The target is an FAD-binding FR-type domain-containing protein from Acidobacteriota: MSDWVHIQADSAEQLMQLHHFSIVKQTAGGNVTFAITVKEFAVPPPGQRVRFYAEADKAVNQKTASVVPCGWGTSIFSALGDCVRLIRQFPYEGEERTGS

The starting design is an 83-residue minibinder: MDYYVMVFPPERAKGRWQISVLLFDKDDNKLASAVISVKEKKAKKYIRKARKLASGEVSDFKNGSGGNIEFDVTLEEAIKIFN

In silico complex, binder last:
């Protein structure tokens, strides 16, 4: 466990370290860049046993059922891996439509 | 059983609710994961199904009319892999 986690003095706080990644996905319409932020919590969020949450900056599969790629895990690798897997698994269909 | 399921609080994303469900073995290795994306009016139903999965009451989370969701594996398949 990293030394910075001890800076959180109150269970009402949610101190976290942010890790930033970028991945380019080639599509038929060109390249799409996803920015991914992995939150490393000092203490697992209430009711949870994992400290890492990854989330992409934009959704995939927008025309049928929009999904924001994300992942939870016990490490940066585990959370980021799940997020990237969703980016790979679902097509990028453009911006989410109103009323989807 | 030598595994457990975590159901994370639903998150609102662009007019839909996302529910993350993870399966772990006793050593905290992540065996499977899924994201359930549903319209708000169906969220209670899917949250209840995910909670039954976490309590050991197996419920098959497959693609339904309200959302396109794919588990990497079903809970039963994950149990077979673990055994």
């Amino acid at each position: 466990m990293s030394d910075w986690v001890h800076i959180q003095a109150d269970s009402a706080e949610q101190l976290m370290q942010l890790h930033h990644f970028s991945i380019v996905k080639q599509t038929a319409g060109g390249n799409v860049t996803f920015a991914i932020t992995v939150k490393e919590f000092a203490v697992p969020p209430p009711g949870q046993r994992v400290r890492f949450y990854a989330e992409a900056d934009k959704a995939v599969n927008q025309k049928t059922a929009s999904v924001v790629p994300c992942g939870w895990g016990t490490s940066i690798f585990s959370a980021l891996g799940d997020c990237v897997r969703l980016i790979r698994q679902f097509p990028y269909e453009g911006e989410e439509r109103t009323g989807s | 059983m030598d595994y457990y399921v975590m159901v994370f609080p639903p998150e609102r994303a662009k007019g839909r609710w996302q529910i993350s469900v993870l399966l772990f073995d006793k050593d905290d290795n992540k065996l499977a994961s899924a994201v359930i994306s549903v319209k708000e009016k169906k969220a209670k139903k899917y949250i209840r199904k995910a909670r039954k999965l976490a309590s050991g009451e197996v419920s098959d989370f497959k693609n339904g009319s309200g959302g396109n969701i794919e588990f990497d594996v079903t809970l039963e398949e994950a149990i077979k892999i673990f055994n």

The site on the target spans strand residues including Tyr53, Glu55, Cys70 and Trp72, loop stretches at Gln48 to Val50 and Ala65 to Val68, and helical residues including Ser78, Asp82, Arg85 and Leu86. All structures here are computed, so every effect on binding is a prediction rather than a measurement.

Design 1 makes three mutations in the binder's strands: p.Phe24Met, p.Ala34Arg and p.Glu70Ala. The starting binder has no reliable placement on the target, so the old residues have no assignable contacts. Predicted binding is much stronger, and all three mutations carry forward. Met24 grazes target Val50, while Arg34 and Ala70 make no lasting contact. So little contact does not explain the gain, and no single mutation can take the credit.

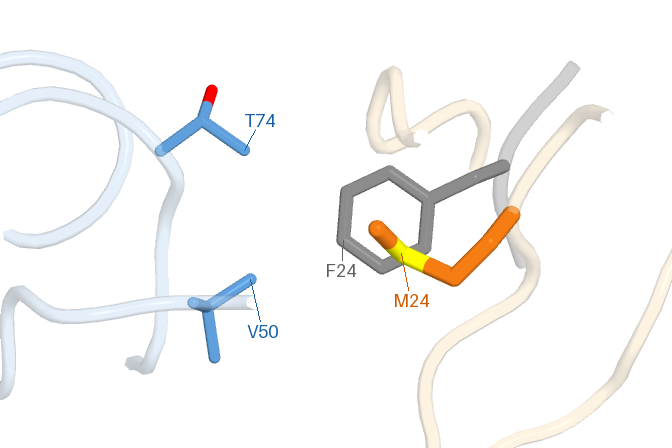
The p.Phe24Met mutation, with the old side chain in gray, the new one in orange, and target Val50 and Thr74 in blue. In every panel, a dashed line is a polar contact in that particular model; only those that persist from model to model count as bonds in the text.

Design 2 combines p.Glu11Asp, p.Gln18Glu and p.Leu22Val. Binder Glu11 lies near the like-charged target Glu55, and Leu22 rests on target Val50. Gln18 sits against target Val67 and Val68 and hydrogen bonds to the latter's backbone. The result is a large predicted loss, with no dependable binding position. Glutamate cannot donate a hydrogen bond as glutamine can, and valine has less reach than leucine, but any of the three changes could be responsible.

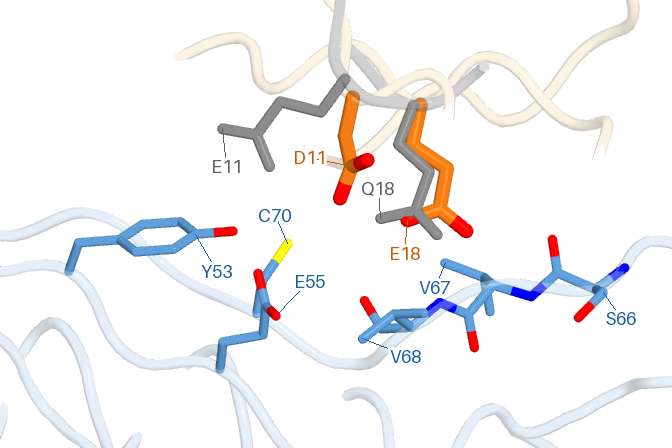
The p.Gln18Glu and p.Glu11Asp mutations, laid onto the earlier pose, with target Tyr53, Glu55, Val67 and Val68.

Design 3, p.Met24Gly, removes the second-strand side chain that brushes target Val50. By the model, it is much less likely to bind. Gly24 holds no contact, the binder shifts, Phe8 leaves target Gln48 and Val50, and Ser37 leaves target Val67. Methionine may support the neighboring side chains, and flexible glycine may also loosen the strand.

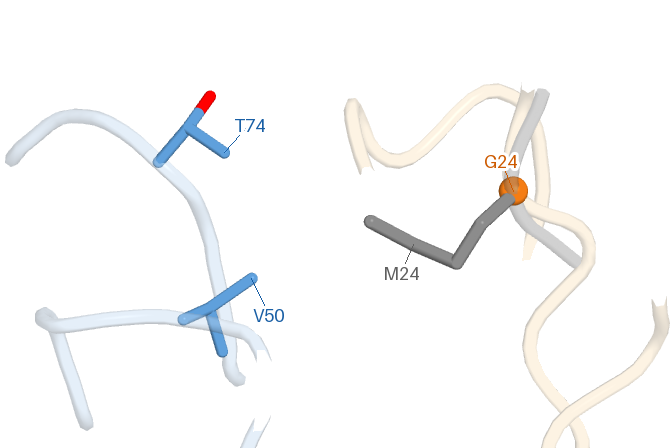
The p.Met24Gly mutation beside target Val50 and Thr74.

Design 4 tests p.Phe8Val in the first strand, where the phenyl ring lies against target Gln48, Val50 and Trp72. Predicted binding is much weaker. Val8 still meets Gln48 and Trp72 but misses Val50, and binder Ser37 loses target Val67. The short, branched side chain probably cannot span this patch.

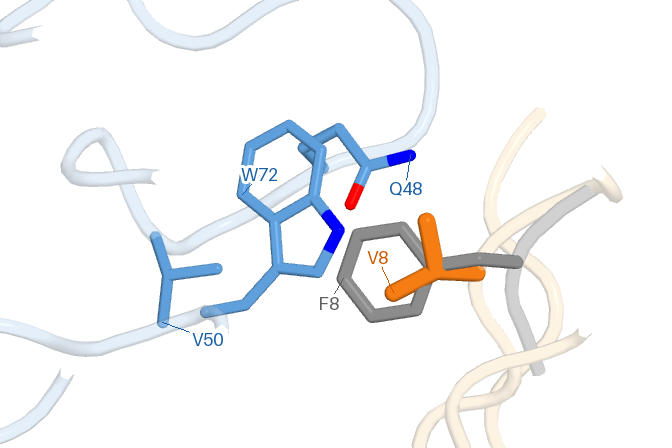
The p.Phe8Val mutation with target Gln48, Val50 and Trp72.

Design 5 joins p.Phe8Val to p.Met24Arg and p.Ser33Arg. Binder Phe8 covers the patch just described, Met24 skims target Val50, and Ser33 hydrogen bonds to target Asp82. The predicted loss is large, and the binder finds no settled position. Val8 is costly on its own, so the effect of the arginines remains unknown.

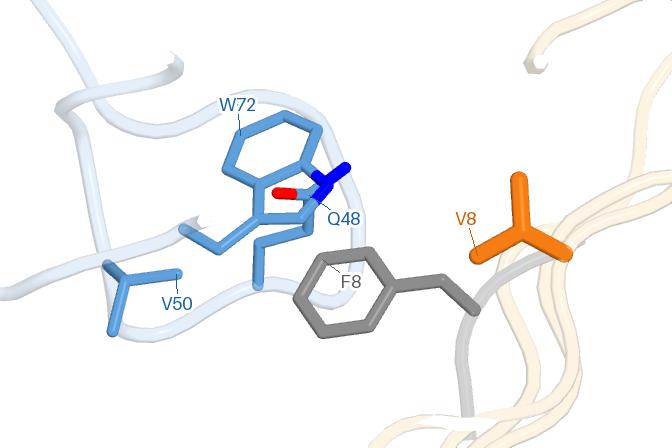
The p.Phe8Val mutation, overlaid on the earlier pose, with target Gln48, Val50 and Trp72.

Design 6, p.Phe8Tyr, adds a hydroxyl to the ring that meets target Gln48, Val50 and Trp72. Modeled binding falls sharply, and no trustworthy placement remains. The hydroxyl may crowd the patch or end up buried without a hydrogen-bond partner.

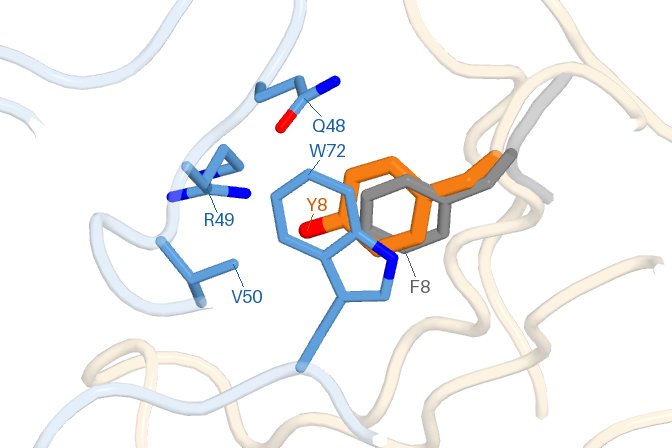
The p.Phe8Tyr mutation among target Gln48, Arg49, Val50 and Trp72.

Design 7, p.Glu11His, replaces the binder acid that sits close to target Glu55. Predicted binding is weaker. His11 hydrogen bonds to target Tyr53 and binder Ala13 reaches target Val68, while binder Arg16 loses target Ala65. Removing a repulsion and adding a hydrogen bond would ordinarily help, so the contacts do not readily explain this result.

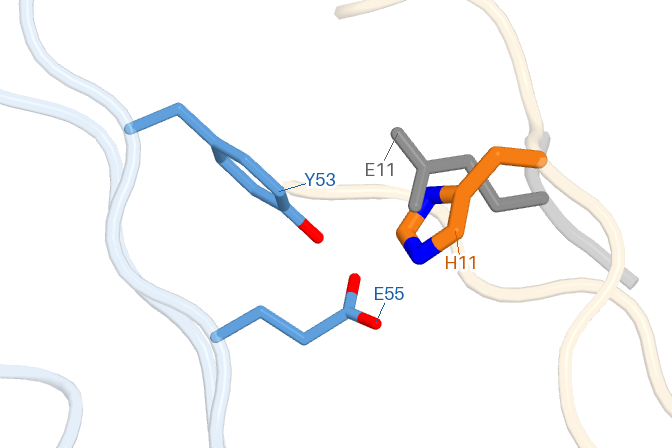
The p.Glu11His mutation near target Tyr53 and Glu55.

Design 8 makes p.Met6Asp in the first strand, where methionine lightly contacts the target loop from Gly47 to Val50. The model finds binding far less likely and cannot place the binder with confidence. A short, charged side chain is probably a poor neighbor for Val50, and aspartate also tends to destabilize strands.

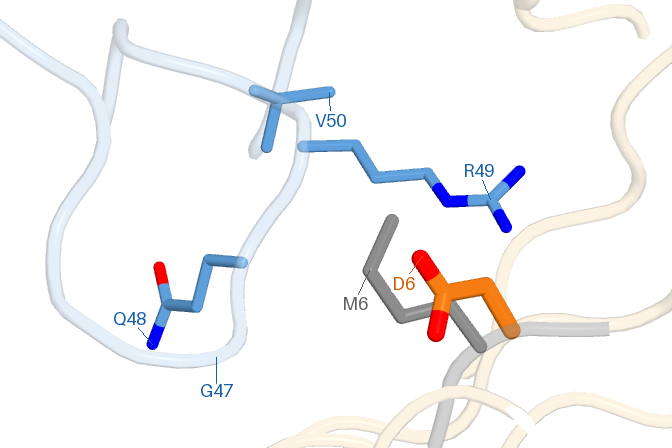
The p.Met6Asp mutation alongside target Gly47, Gln48, Arg49 and Val50.

Design 9 carries p.Tyr4Arg, p.Asp28Tyr and p.Val35Ala. Target Arg49 is grazed by binder Tyr4 and held in a salt bridge by the binder loop residue Asp28, while binder Val35 rests on target Cys70 and Leu86. A large predicted loss follows, leaving no well-defined complex. The mutations remove Arg49's acidic partner, put a positive charge near it and shrink a hydrophobic side chain. Each is a plausible cause, but none is isolated.

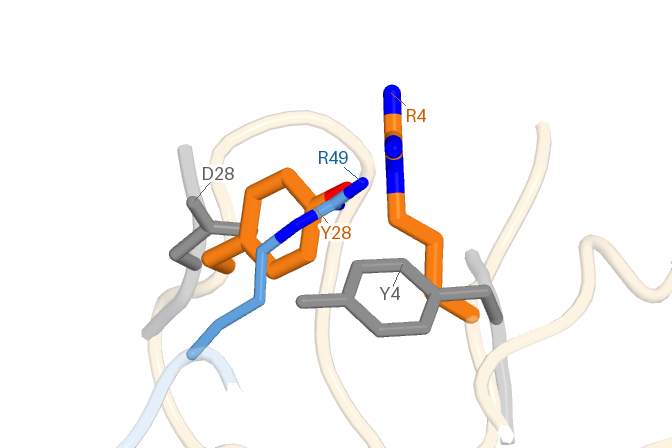
The p.Asp28Tyr and p.Tyr4Arg mutations, superimposed on the earlier pose, with target Arg49.

Design 10, p.Asn68Gln, lengthens a fifth-strand binder side chain that lies against target Gly47. Predicted binding is far weaker, and the placement becomes uncertain. That modest contact does not account for so large an effect from one added methylene.

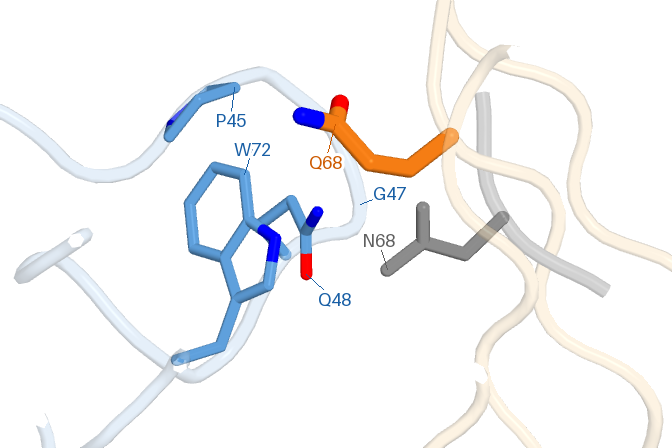
The p.Asn68Gln mutation with target Pro45, Gly47, Gln48 and Trp72.

Design 11 introduces p.Arg16Leu in the second strand, where arginine runs along target Ala65 and Ser66. It is much less likely to bind, by the model. Leu16 sits on target Ser66 and Val67, and binder Gln18 and Ser37 both lose Val67. Binder Tyr4 gains a hydrogen bond to target Arg49, but the disturbed packing around Val67 may outweigh it.

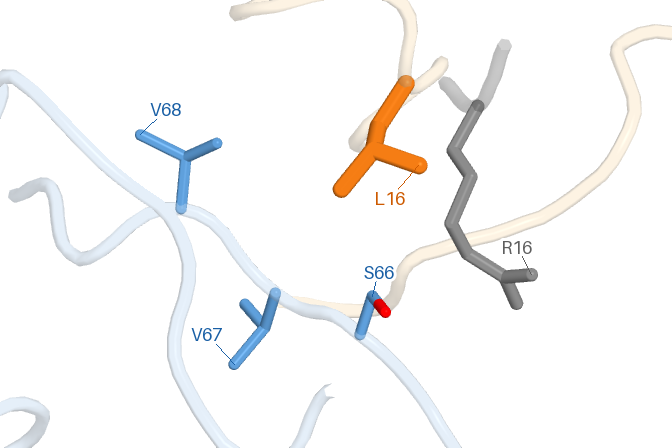
The p.Arg16Leu mutation, with the old binder laid onto the new pose, beside target Ser66, Val67 and Val68.

Design 12, p.Phe8Glu, puts an acid in place of the ring touching target Gln48, Val50 and Trp72. This brings a large predicted loss and no reliable docking position. Burying a carboxylate against valine and tryptophan would likely strip away its water without offering a compensating charge.

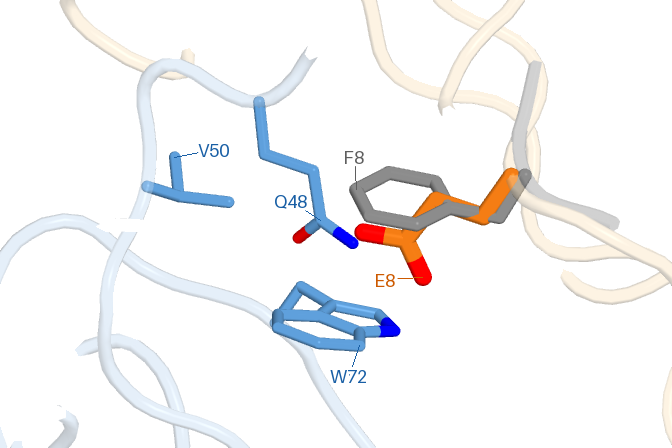
The p.Phe8Glu mutation, laid onto the earlier pose, with target Gln48, Val50 and Trp72.

Design 13, p.Pro10Gln, changes a first-strand residue with no persistent target contact. Predicted binding is stronger, and the mutation joins those of design 1 in the best design so far. Gln10 hydrogen bonds to target Tyr53. Binder Arg12 now also bonds to Tyr53, forms a salt bridge with target Glu55 and leans on target Val68. Meanwhile, binder Arg16 leaves target Ala65 and Ser66, and Leu22 leaves target Val50. Besides adding an amide, replacing proline may free the backbone to bring Arg12 into reach.

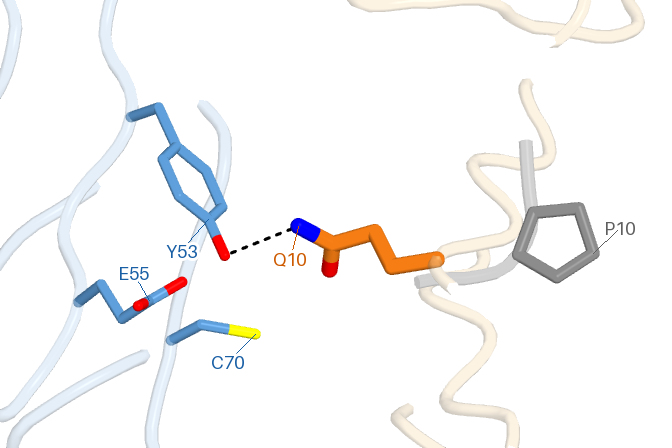
The p.Pro10Gln mutation with target Tyr53, Glu55 and Cys70.

Design 14 makes p.Gln18Val, where glutamine lies across target Val67 and Val68 and bonds to the Val68 backbone. Computed binding is much weaker, with no convincing placement. Although the neighboring target side chains are hydrophobic, this position seems to need glutamine's reach and its amide, both of which valine lacks.

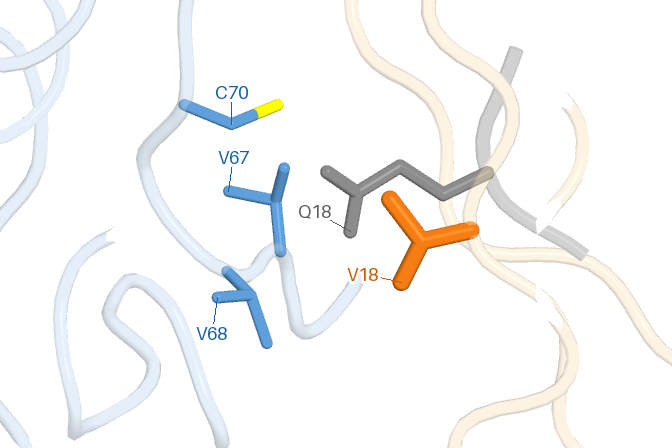
The p.Gln18Val mutation beside target Val67, Val68 and Cys70.

Design 15 combines p.Phe8Asn, p.Gln10Val and p.Gln18Phe. The old residues engage the target at the Val50 and Trp72 patch, at Tyr53, and at Val67 and Val68, respectively. Binding becomes far less likely in the model, which settles on no clear pose. A nonpolar ring turns polar while hydrogen-bonding amides turn nonpolar. All three may be mismatches, though their shares cannot be separated.

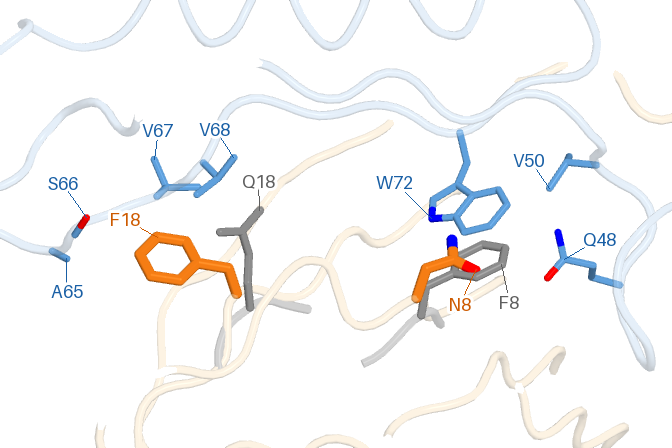
The p.Gln18Phe and p.Phe8Asn mutations, overlaid on the earlier pose, with target Gln48, Val50, Val67, Val68 and Trp72.

Design 16 tests p.Lys30Ser in a binder loop. The lysine hydrogen bonds to the backbones of target Trp72 and Ser78 and to the Ser78 side chain, and forms a salt bridge with target Asp82. The outcome is a predicted loss. Ser30 only brushes Ser78, presumably lacking the length and positive charge to maintain that network.

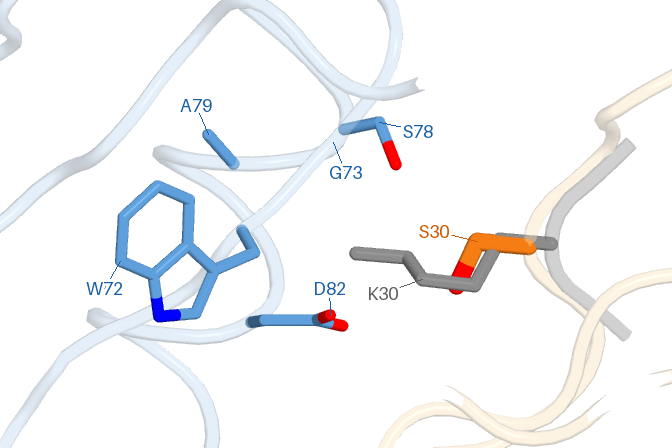
The p.Lys30Ser mutation with target Trp72, Gly73, Ser78, Ala79 and Asp82.

Design 17 brings together p.Phe8Val, p.Leu22Phe and p.Ser59Thr. In the best design so far, Phe8 contacts target Gln48, Val50 and Trp72, Leu22 also meets Trp72, and Ser59 bonds to the backbone of target Pro46. Predicted binding is weaker. Val8 merely grazes Trp72, Phe22 stays against it, and Thr59 skims target Pro46 and Gly47. Binder Met6 gains packing with Trp72 and Lys30 with target Asp82, but Ser33 loses its hydrogen bond to Asp82. Losing the Phe8 ring probably contributes, as in design 4. The other two mutations are not tested alone.

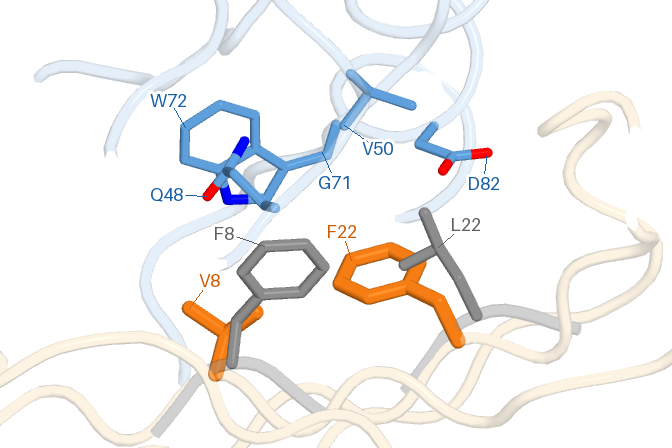
The p.Phe8Val and p.Leu22Phe mutations with target Gln48, Val50, Gly71, Trp72 and Asp82.

Design 18 makes p.Asn68Tyr, where the binder's asparagine now rests against target Gln48 and hydrogen bonds to it. There is a predicted gain, and the mutation is kept. Tyr68 preserves both interactions, and binder Leu22 and Met24 settle onto target Val50. Binder Phe8 gives up Gln48, and Ser59 loses its bond to target Pro46. The ring may offer Gln48 a broader surface and seat the binder's sheet more snugly over Val50, which the flexible glutamine of design 10 might not do.

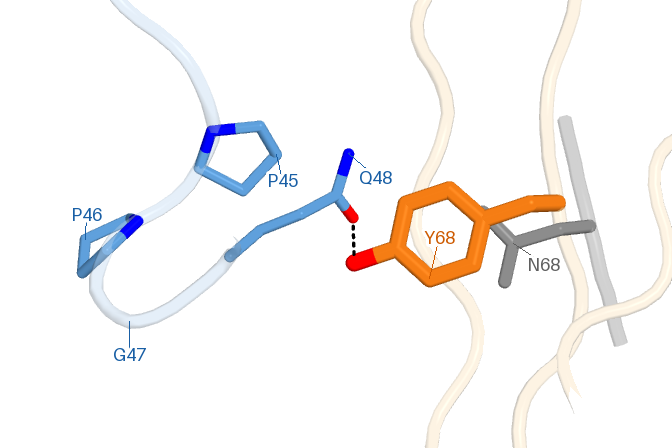
The p.Asn68Tyr mutation next to target Pro45, Pro46, Gly47 and Gln48.

Design 19, p.Ala50Leu, enlarges a residue in the binder's first helix that has no sustained target contact. Predicted binding is essentially unchanged, and the mutation is not kept. Leu50 also stays off the target, which probably explains the result. Binder Arg16 picks up target Ala65 and Ser37 picks up target Val67, without evident benefit.

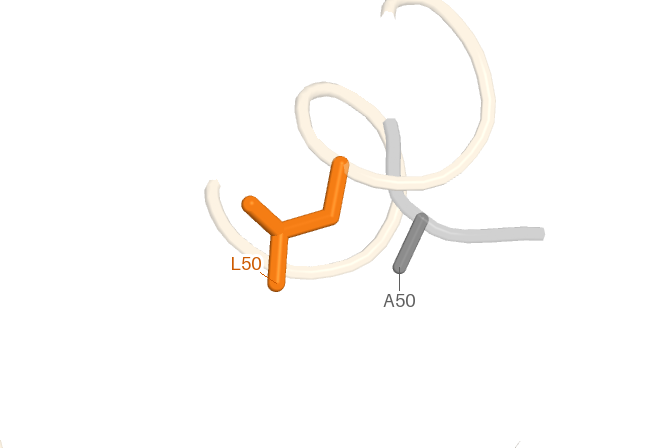
The p.Ala50Leu mutation, with the old binder laid onto the new pose and no target residue close enough to draw.

The best design overall is design 18, which carries p.Pro10Gln, p.Phe24Met, p.Ala34Arg, p.Asn68Tyr and p.Glu70Ala. Its predicted binding is much stronger than that of the start, and its interface is modeled with confidence.

Its sequence is: MDYYVMVFPQERAKGRWQISVLLMDKDDNKLASRVISVKEKKAKKYIRKARKLASGEVSDFKNGSGGYIAFDVTLEEAIKIFN

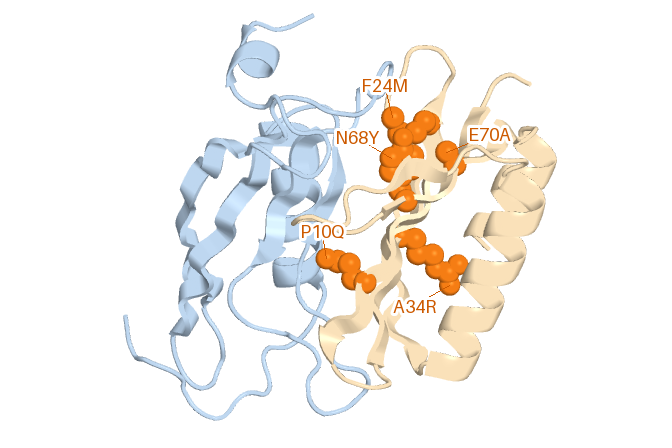
The whole final complex, with the target in pale blue, the binder in pale orange, and side chains that differ from the start as orange spheres.

The predictions favor a binder sheet that covers target Val50 and Trp72 with nonpolar side chains, here Met6, Phe8, Leu22 and Met24. Phenylalanine is preferred at binder position 8, where valine, tyrosine and glutamate each bring a large predicted loss. Beside this patch, target Gln48 is met by binder Phe61 and Tyr68, with tyrosine favored over asparagine at position 68. Binder Val35 covers target Leu86.

Around that center, the model favors polar side chains that reach specific partners. Binder Gln18 bonds to the backbone of target Val68, Gln10 and Arg12 engage target Tyr53, Arg12 pairs with target Glu55, and Lys30 links target Trp72, Ser78 and Asp82. Binder Asp28 also pairs with target Arg49, and Ser33 with target Asp82 and Arg85, although neither is tested alone.

The predictions argue against acids at binder positions 6 and 8, proline at 10, valine at 18, glycine at 24 and serine at 30. They also disfavor histidine at 11, leucine at 16 and glutamine at 68, so neither a new contact nor a conservative swap guarantees a predicted gain.